Client: The target is a Sel1 repeat family protein: MARFEMHEAGFGTMGTMAQADMFVELGMMYATGRDCEVDQIAAHKWFNIAAIKGSARAAELRSEISASMSKTDLARALREAREWMTMH

The starting antibody Fv, numbered sequentially along each chain, is: VH: QVQLVQSGAEVKKPGSSVKVSCKASGGNFNDDVIHWVRQAPGQGLEWMGEIFTGAGDTDYNQRFKGRVTITADESTSTAYMELSSLRSEDTAVYYCARSDSLQLLGPLDIWGQGTLVTVSS VL: DIVMTQTPLSLSVTPGQPASISCRSSQSHPPEGATLALHWYLQKPGQSPQLLIYEASNRASGVPDRFSGSGSGTDFTLKISRVEAEDVGVYYCMQVGPYSLTFGQGTKLEIK

Backbone model:
């Protein structure tokens, strides 16, 4: 309830940033393998979605993980993020 | 600022193929998605396909899948579109355009000047 | 596949008068994606298309403030508050899908 009230009160920025922070945490879970296997494709996907929603932190994390990813894995991450944005 | 410069106009016979080039300058080619869009005389815009230049991954409009091949050469920052089995209906201006691969759903913000391909007997 | 339907297909406007162009998608993206995926282009006579409005409502660099975009879901509108002679051309909406891009048919704007 409090989160929705703050979202409505600051809908443009605060609601978007709260949503972006949740995606950053999801990306970190996959990047570090907390409670799951490490999955760089999923991590990049969620960092990118968070960056589009306004997270400068997510943009930095996306860039860092890109450095250790193959071009094939990067393309897959970009495609999966685009699918998510068009379907969810 | 990114610029897209295309190869010159071509006149082709039915049954042949054409390959149009699109050279990018002033940006980071590997961050681009290069799209090909055609416009027949007096007609609207028709998306043909795209290439994620960093990985070489492609998508094609189903109407053209089987006749269109899109490629990219990182070393020259150039994308190519090849259309095979040409017919007179393929007479059109062919454009390349780019979007930012990281923007996922982003617009075609930079367009080439267009290449007229004329298919006639 | 997605179909983008523009109305009207042709528009003749007295200079200084407003104009409105509608774009309708046959399928909706989810609300957040629908707006982010919808863009408008202007093709002036003899020129390449140029980006006019991105993400439904944002003006591209150099686009005058008499142009505005709005909409959500499947229904989007481009408005010109006061049409000028330089606005002549064909206006296209476009939607980005996961594996394809789809243009509307175009709306030709003329001065009467």
């Amino acid at each position: 309830m409090a989160r929705f009230e703050m979202h409505e009160a600051g809908f443009g920025t605060m609601g978007t940033m709260a949503q972006a922070d949740m995606f950053v945490e999801l990306g970190m879970m996959y990047a570090t393998g907390r409670d799951c296997e490490v999955d760089q494709i999923a991590a990049h996907k969620w960092f990118n979605i968070a960056a589009i929603k306004g997270s400068a932190r997510a943009a930095e994390l996306r860039s860092e993980i890109s450095a250790s990813m193959s071009k094939t894995d990067l393309a897959r991450a970009l495609r999966e993020a685009r699918e998510w944005m068009t379907m969810h | 600022q990114v610029q897209l410069v295309q190869s010159g106009a071509e006149v082709k016979k039915p049954g042949s193929s054409v390959k149009v080039s699109c050279k990018a300058s002033g940006g980071n080619f590997n961050d681009d998605v290069i799209h090909w869009v055609r416009q027949a005389p007096g007609q609207g815009l028709e998306w043909m396909g795209e290439i994620f230049t960093g990985a070489g991954d492609t998508d094609y409009n189903q109407r053209f899948k089987g006749r269109v091949t899109i490629t990219a050469d990182e070393s020259t920052s150039t994308a190519y579109m090849e259309l095979s089995s040409l017919r007179s209906e393929d007479t059109a201006v062919y454009y390349c355009a780019r979007s930012d691969s990281l923007q996922l759903l982003g617009p075609l913000d930079i367009w080439g000047q267009g290449t007229l391909v004329t298919v006639s007997s | 596949d997605i179909v983008m339907t523009q109305t009207p297909l042709s528009l003749s406007v007295t200079p200084g008068q407003p104009a409105s162009i509608s774009c309708r998608s046959s399928q909706s993206h989810p609300p957040e994606g629908a707006t982010l995926a919808l863009h408008w282009y202007l093709q002036k006579p003899g020129q390449s298309p140029q980006l006019l409005i991105y993400e439904a409502s944002n003006r591209a660099s150099g686009v005058p403030d008499r142009f505005s975009g709005s909409g959500s879901g499947t229904d989007f509108t481009l408005k010109i508050s006061r049409v000028e002679a330089e606005d002549v051309g064909v206006y296209y909406c476009m939607q980005v899908g996961p594996y394809s891009l789809t243009f509307g048919q175009g709306t030709k704007l003329e001065i009467k």

Consultant: All structures and effects discussed here are model predictions, with no experimental test behind them.

Client: Should F to H at heavy position 52 go into affinity maturation?

Consultant: No; it is predicted to undermine binding severely. Heavy F52, in CDR-H2, rests against target L78, while the histidine variant has no reliable pose. A more polar ring may suit that leucine poorly.

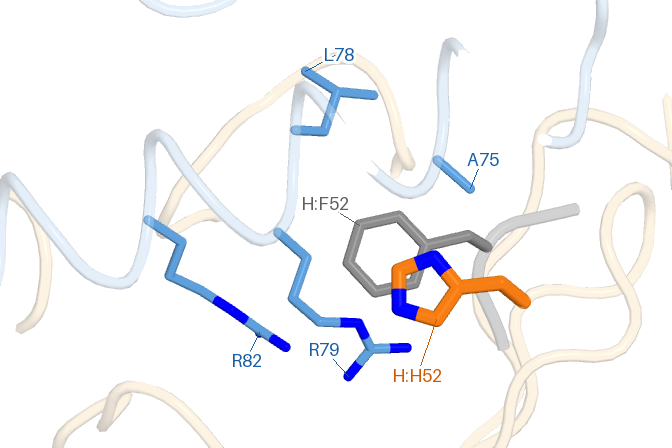
F to H at heavy position 52, with the old side chain gray, the new one orange, and target A75, L78, R79 and R82 blue. These views use one predicted model apiece and draw its polar contacts as dashes; the discussion ignores those that don't recur across predictions.

Client: Does the variant with T to A at heavy position 53 hold the target more tightly?

Consultant: Seemingly not; its predicted grip stays similar. Neither residue makes a lasting target contact, and heavy T53 stays.

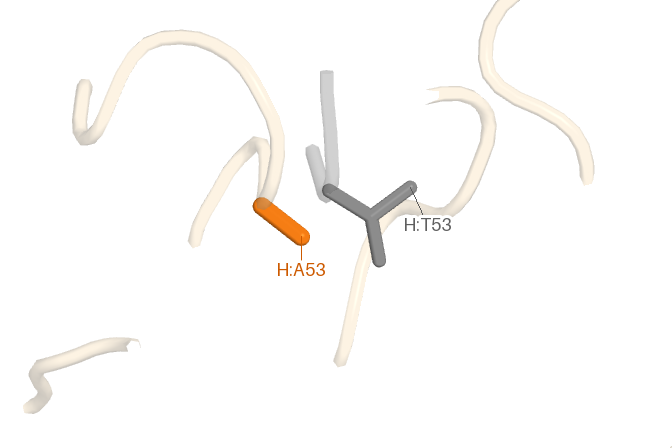
T to A at heavy position 53, with no target residue near enough to show.

Client: Could L to S at heavy position 102 boost affinity?

Consultant: No, predicted binding falls sharply. Heavy L102, in CDR-H3, lies against target R62, whereas serine only grazes R62 and N48. Light Y99 also loses its packing against target E83. Serine is probably too short to cover the arginine's hydrocarbon stem.

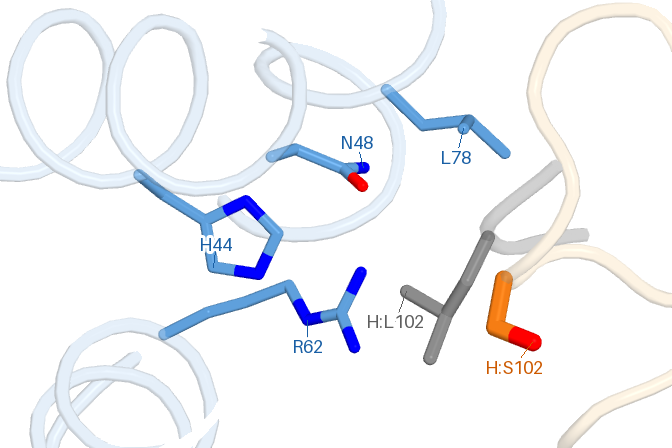
L to S at heavy position 102, with target H44, N48, R62 and L78.

Client: Does G to N at light position 33 compromise binding relative to the parent sequence?

Consultant: No, it's a predicted improvement. Glycine, in CDR-L1, only brushes target M85. Asparagine packs against it and hydrogen-bonds to its backbone and to target K53. These contacts seem to outweigh the lost salt bridge between light E32 and target K53. Light N33 joins the parent sequence.

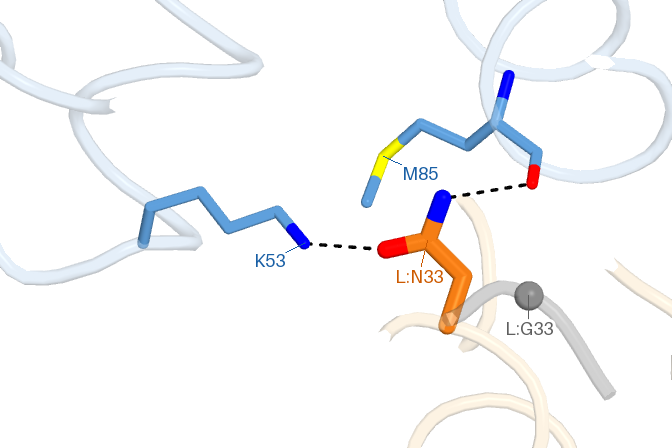
G to N at light position 33, with target K53 and M85.

Client: Should P to V at light position 30 be carried forward?

Consultant: It's optional; predicted binding seems unaffected. Proline touches target T86, M87 and H88, while valine has no steady partner, and light H29 loses T86 too. Neighbours may compensate: light P31 meets target T86, and light E32 hydrogen-bonds to target Q19 and the H88 backbone. Proline stays.

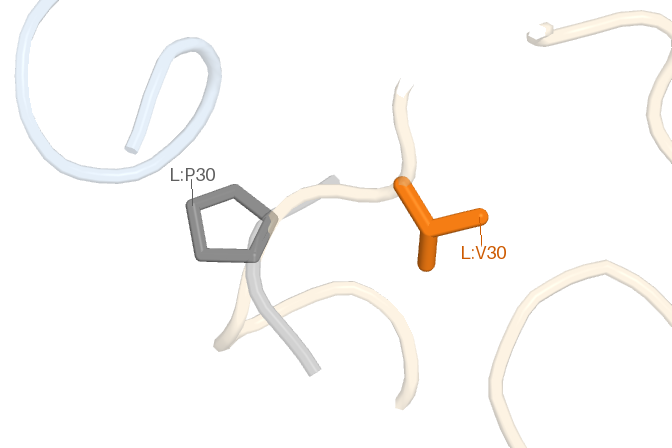
P to V at light position 30, with the old binder overlaid on the new pose and no target residue in range.

Client: Does H to L at light position 29 tighten the hold?

Consultant: Seemingly not; the modelled grip is similar. Both side chains lean on target T86, so leucine adds no new partner and is not adopted.

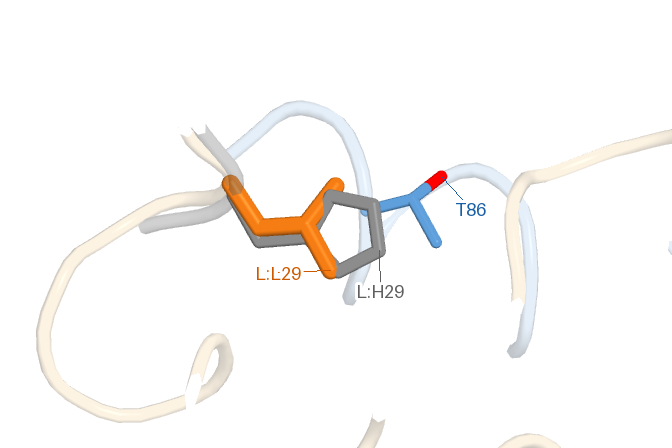
H to L at light position 29, with target T86.

Client: Could Y to F at light position 99 raise affinity?

Consultant: No, binding is expected to stay level. This CDR-L3 ring still packs against target E83 but, without its hydroxyl, loses the hydrogen bond to it. That bond may be dispensable, or offset by a new one from light E32 to target Q19. Tyrosine remains.

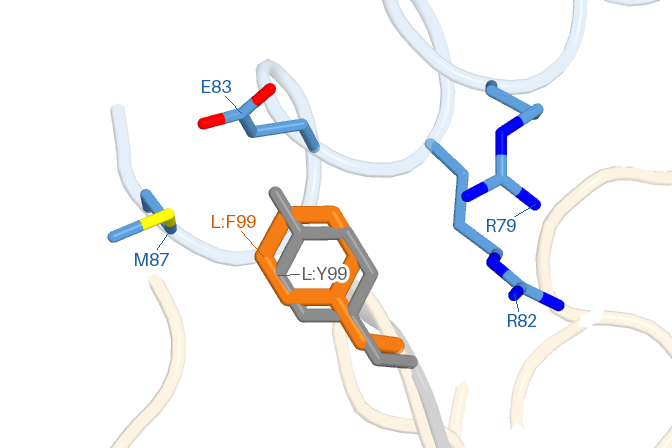
Y to F at light position 99, with target R79, R82, E83 and M87.

Client: Does L to A at heavy position 105 compromise binding?

Consultant: Yes, severely, according to the prediction. Leucine contacts target R82 and M85, and the alanine variant cannot be placed with confidence. A lone methyl group presumably leaves too much of that surface uncovered.

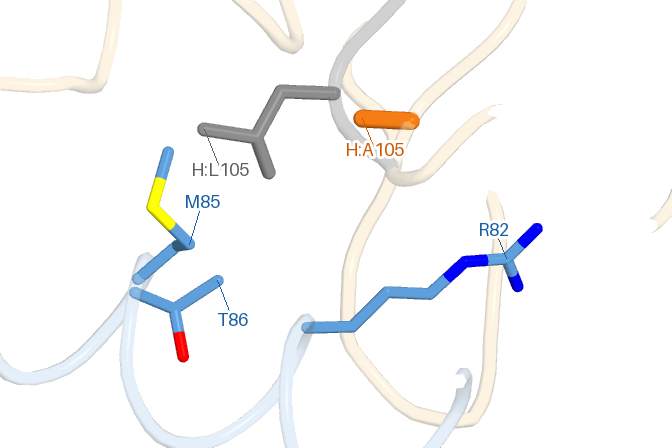
L to A at heavy position 105, with target R82, M85 and T86.

Client: Should S to L at heavy position 101 go into affinity maturation?

Consultant: It's optional; computed binding is about the same. Serine skims target L78 and leucine packs against it, but the contacts don't explain why that brings no benefit. Serine stays.

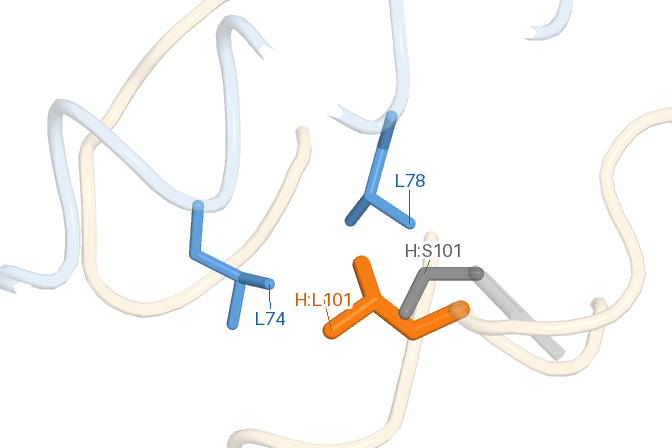
S to L at heavy position 101, with target L74 and L78.

Client: Does the variant with T to Y at heavy position 58 and D to Q at heavy position 59 hold on more tightly?

Consultant: Seemingly not; its predicted grip stays similar. Either residue at heavy 58 only grazes target R79. Neutral glutamine gives up the salt bridges from heavy D59 to target R79 and R82, while heavy D57 gains contact with target A75. Those bridges appear expendable in this pairing, but neither substitution is kept.

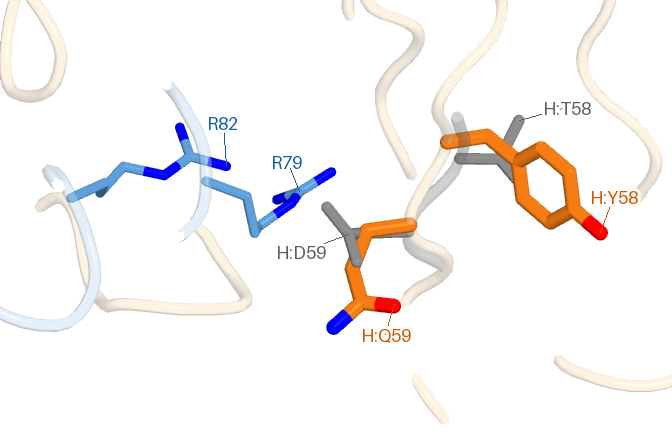
T to Y at heavy position 58 and D to Q at heavy position 59, with target R79 and R82.

Client: Could L to W at heavy position 102 boost affinity?

Consultant: No, it is predicted to reduce binding. Tryptophan still meets target R62, but the backbone hydrogen bond that leucine makes to target N48 in the current parent sequence disappears. The bulky ring may shift the loop.

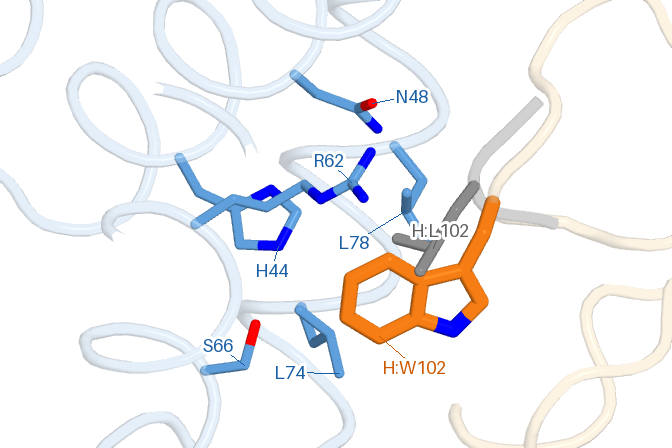
L to W at heavy position 102, with target residues including N48, R62 and L78.

Client: Does F to I at heavy position 52 compromise binding?

Consultant: No, predicted binding improves. Phenylalanine now contacts target L78, R79 and R82, whereas isoleucine covers A75, L78 and R79. Heavy E50 gains a salt bridge to target R79, and heavy D57 adds a backbone hydrogen bond to it and packing against target A75, although heavy D59 and L105 lose contacts with target R82. A compact nonpolar residue may let the loop settle better. Heavy I52 enters the parent sequence.

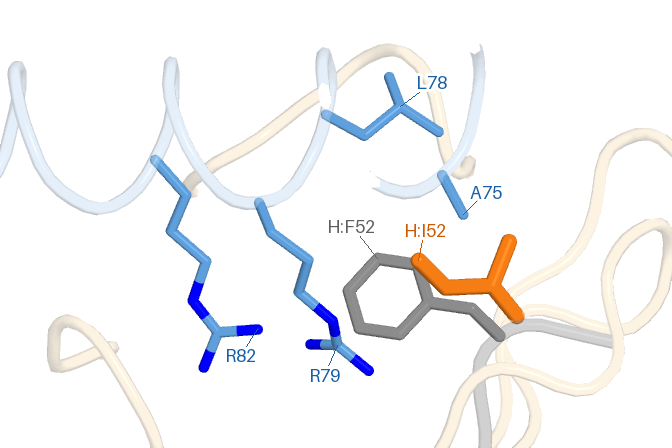
F to I at heavy position 52, with target A75, L78, R79 and R82.

Client: Should H to F at light position 29 be carried forward?

Consultant: It's optional; modelled binding seems unaffected. One ring replaces another against target T86, and histidine is retained.

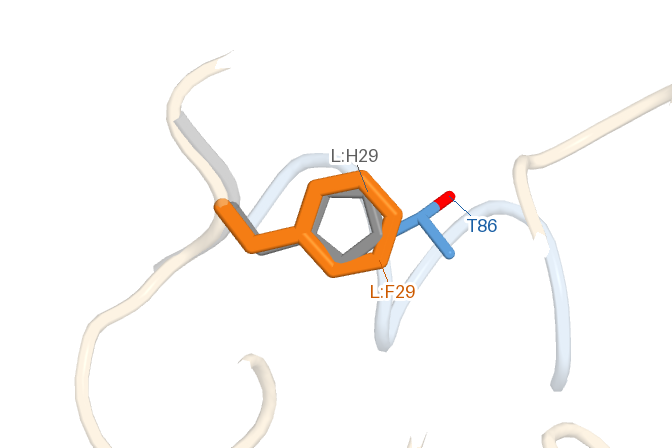
H to F at light position 29, with target T86.

Client: Do I to D at heavy position 52 and L to H at heavy position 102 together tighten the hold?

Consultant: Seemingly not; the predicted grip loosens greatly. Aspartate trades isoleucine's packing for a glancing touch on target L78, and histidine only skims target N48 and R62. Heavy E50 and D57 each lose a bond to target R79 and heavy A55 leaves target K71, though light Y99 reaches R79. Lost nonpolar packing is a plausible cause, but the blame cannot be divided between the substitutions.

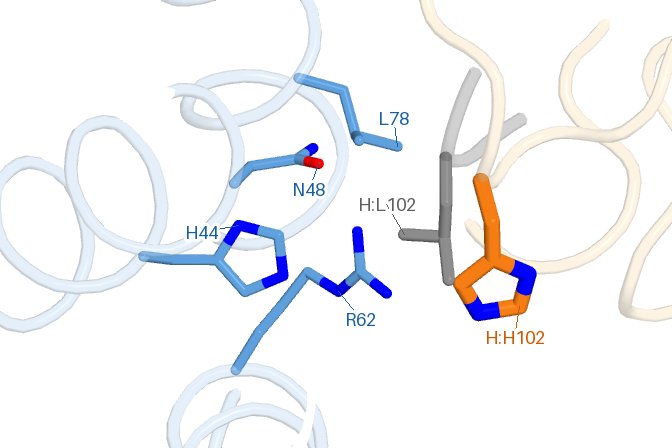
L to H at heavy position 102, with target H44, N48, R62 and L78.

Client: Could I to L at heavy position 52 raise affinity?

Consultant: No, computed binding stays level. Leucine keeps target A75 and R79 but loses L78. Heavy D59 stops packing against target R79, while light Y99 reaches target M87. Either aliphatic shape seems acceptable, and isoleucine stays.

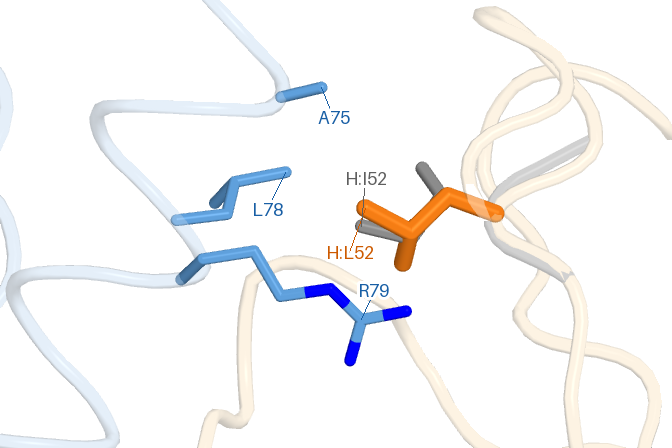
I to L at heavy position 52, with target A75, L78 and R79.

Client: Do L to V at heavy position 104 and H to Q at light position 29 compromise binding relative to the parent sequence?

Consultant: No, together they are a predicted improvement, and both are kept. The shorter valine retains target L78, A81 and R82 but no longer reaches target N48 and I52. Glutamine, like histidine, rests on target T86, which light P30 releases. Light E32 gains a hydrogen bond to target T16 and a salt bridge to K53, and light V96 meets target R82. The light chain may sit more favorably, but neither substitution is assessed alone.

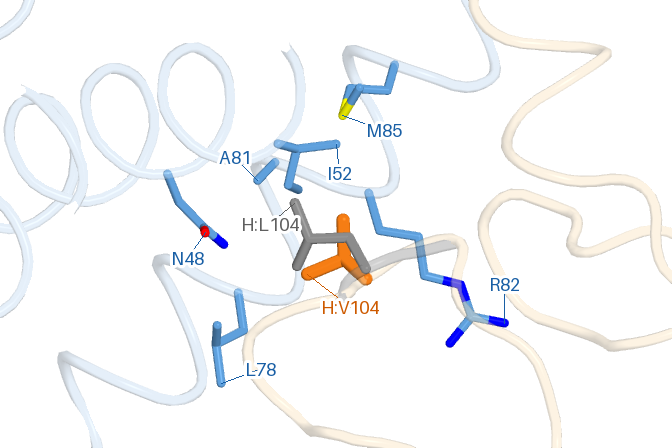
L to V at heavy position 104, with target N48, I52, L78, A81, R82 and M85.

Client: Which design is best overall?

Consultant: The one combining heavy I52 and V104 with light Q29 and N33, predicted to bind far better than the start: VH: QVQLVQSGAEVKKPGSSVKVSCKASGGNFNDDVIHWVRQAPGQGLEWMGEIITGAGDTDYNQRFKGRVTITADESTSTAYMELSSLRSEDTAVYYCARSDSLQVLGPLDIWGQGTLVTVSS VL: DIVMTQTPLSLSVTPGQPASISCRSSQSQPPENATLALHWYLQKPGQSPQLLIYEASNRASGVPDRFSGSGSGTDFTLKISRVEAEDVGVYYCMQVGPYSLTFGQGTKLEIK

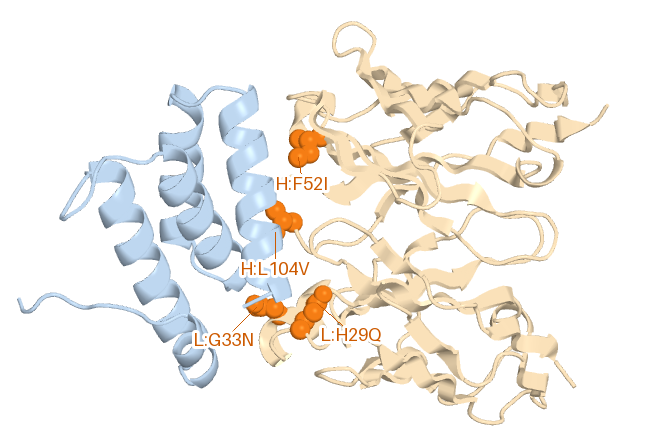
The final complex, with the target pale blue, the binder pale orange and the side chains that differ from the start as orange spheres.

Client: What does this target want from a binder?

Consultant: The predictions favor well-fitted nonpolar side chains against the target's helical stretch from A75 to M85 and against R62. That means isoleucine or leucine at heavy 52, leucine at heavy 102 and 105, and valine at heavy 104, at least alongside light Q29.

Around that core, they favor light N33, whose amide suits target K53 and the M85 backbone. Acidic heavy E50 and D57 meet the target's R79 and R82 patch, and the CDR-L3 backbone hydrogen-bonds to R82. Heavy 53 and 101 and light 29, 30 and 99 tolerate the single substitutions tried.

The predictions argue against histidine at heavy 52, serine or tryptophan at heavy 102, alanine at heavy 105, and pairing heavy D52 with H102.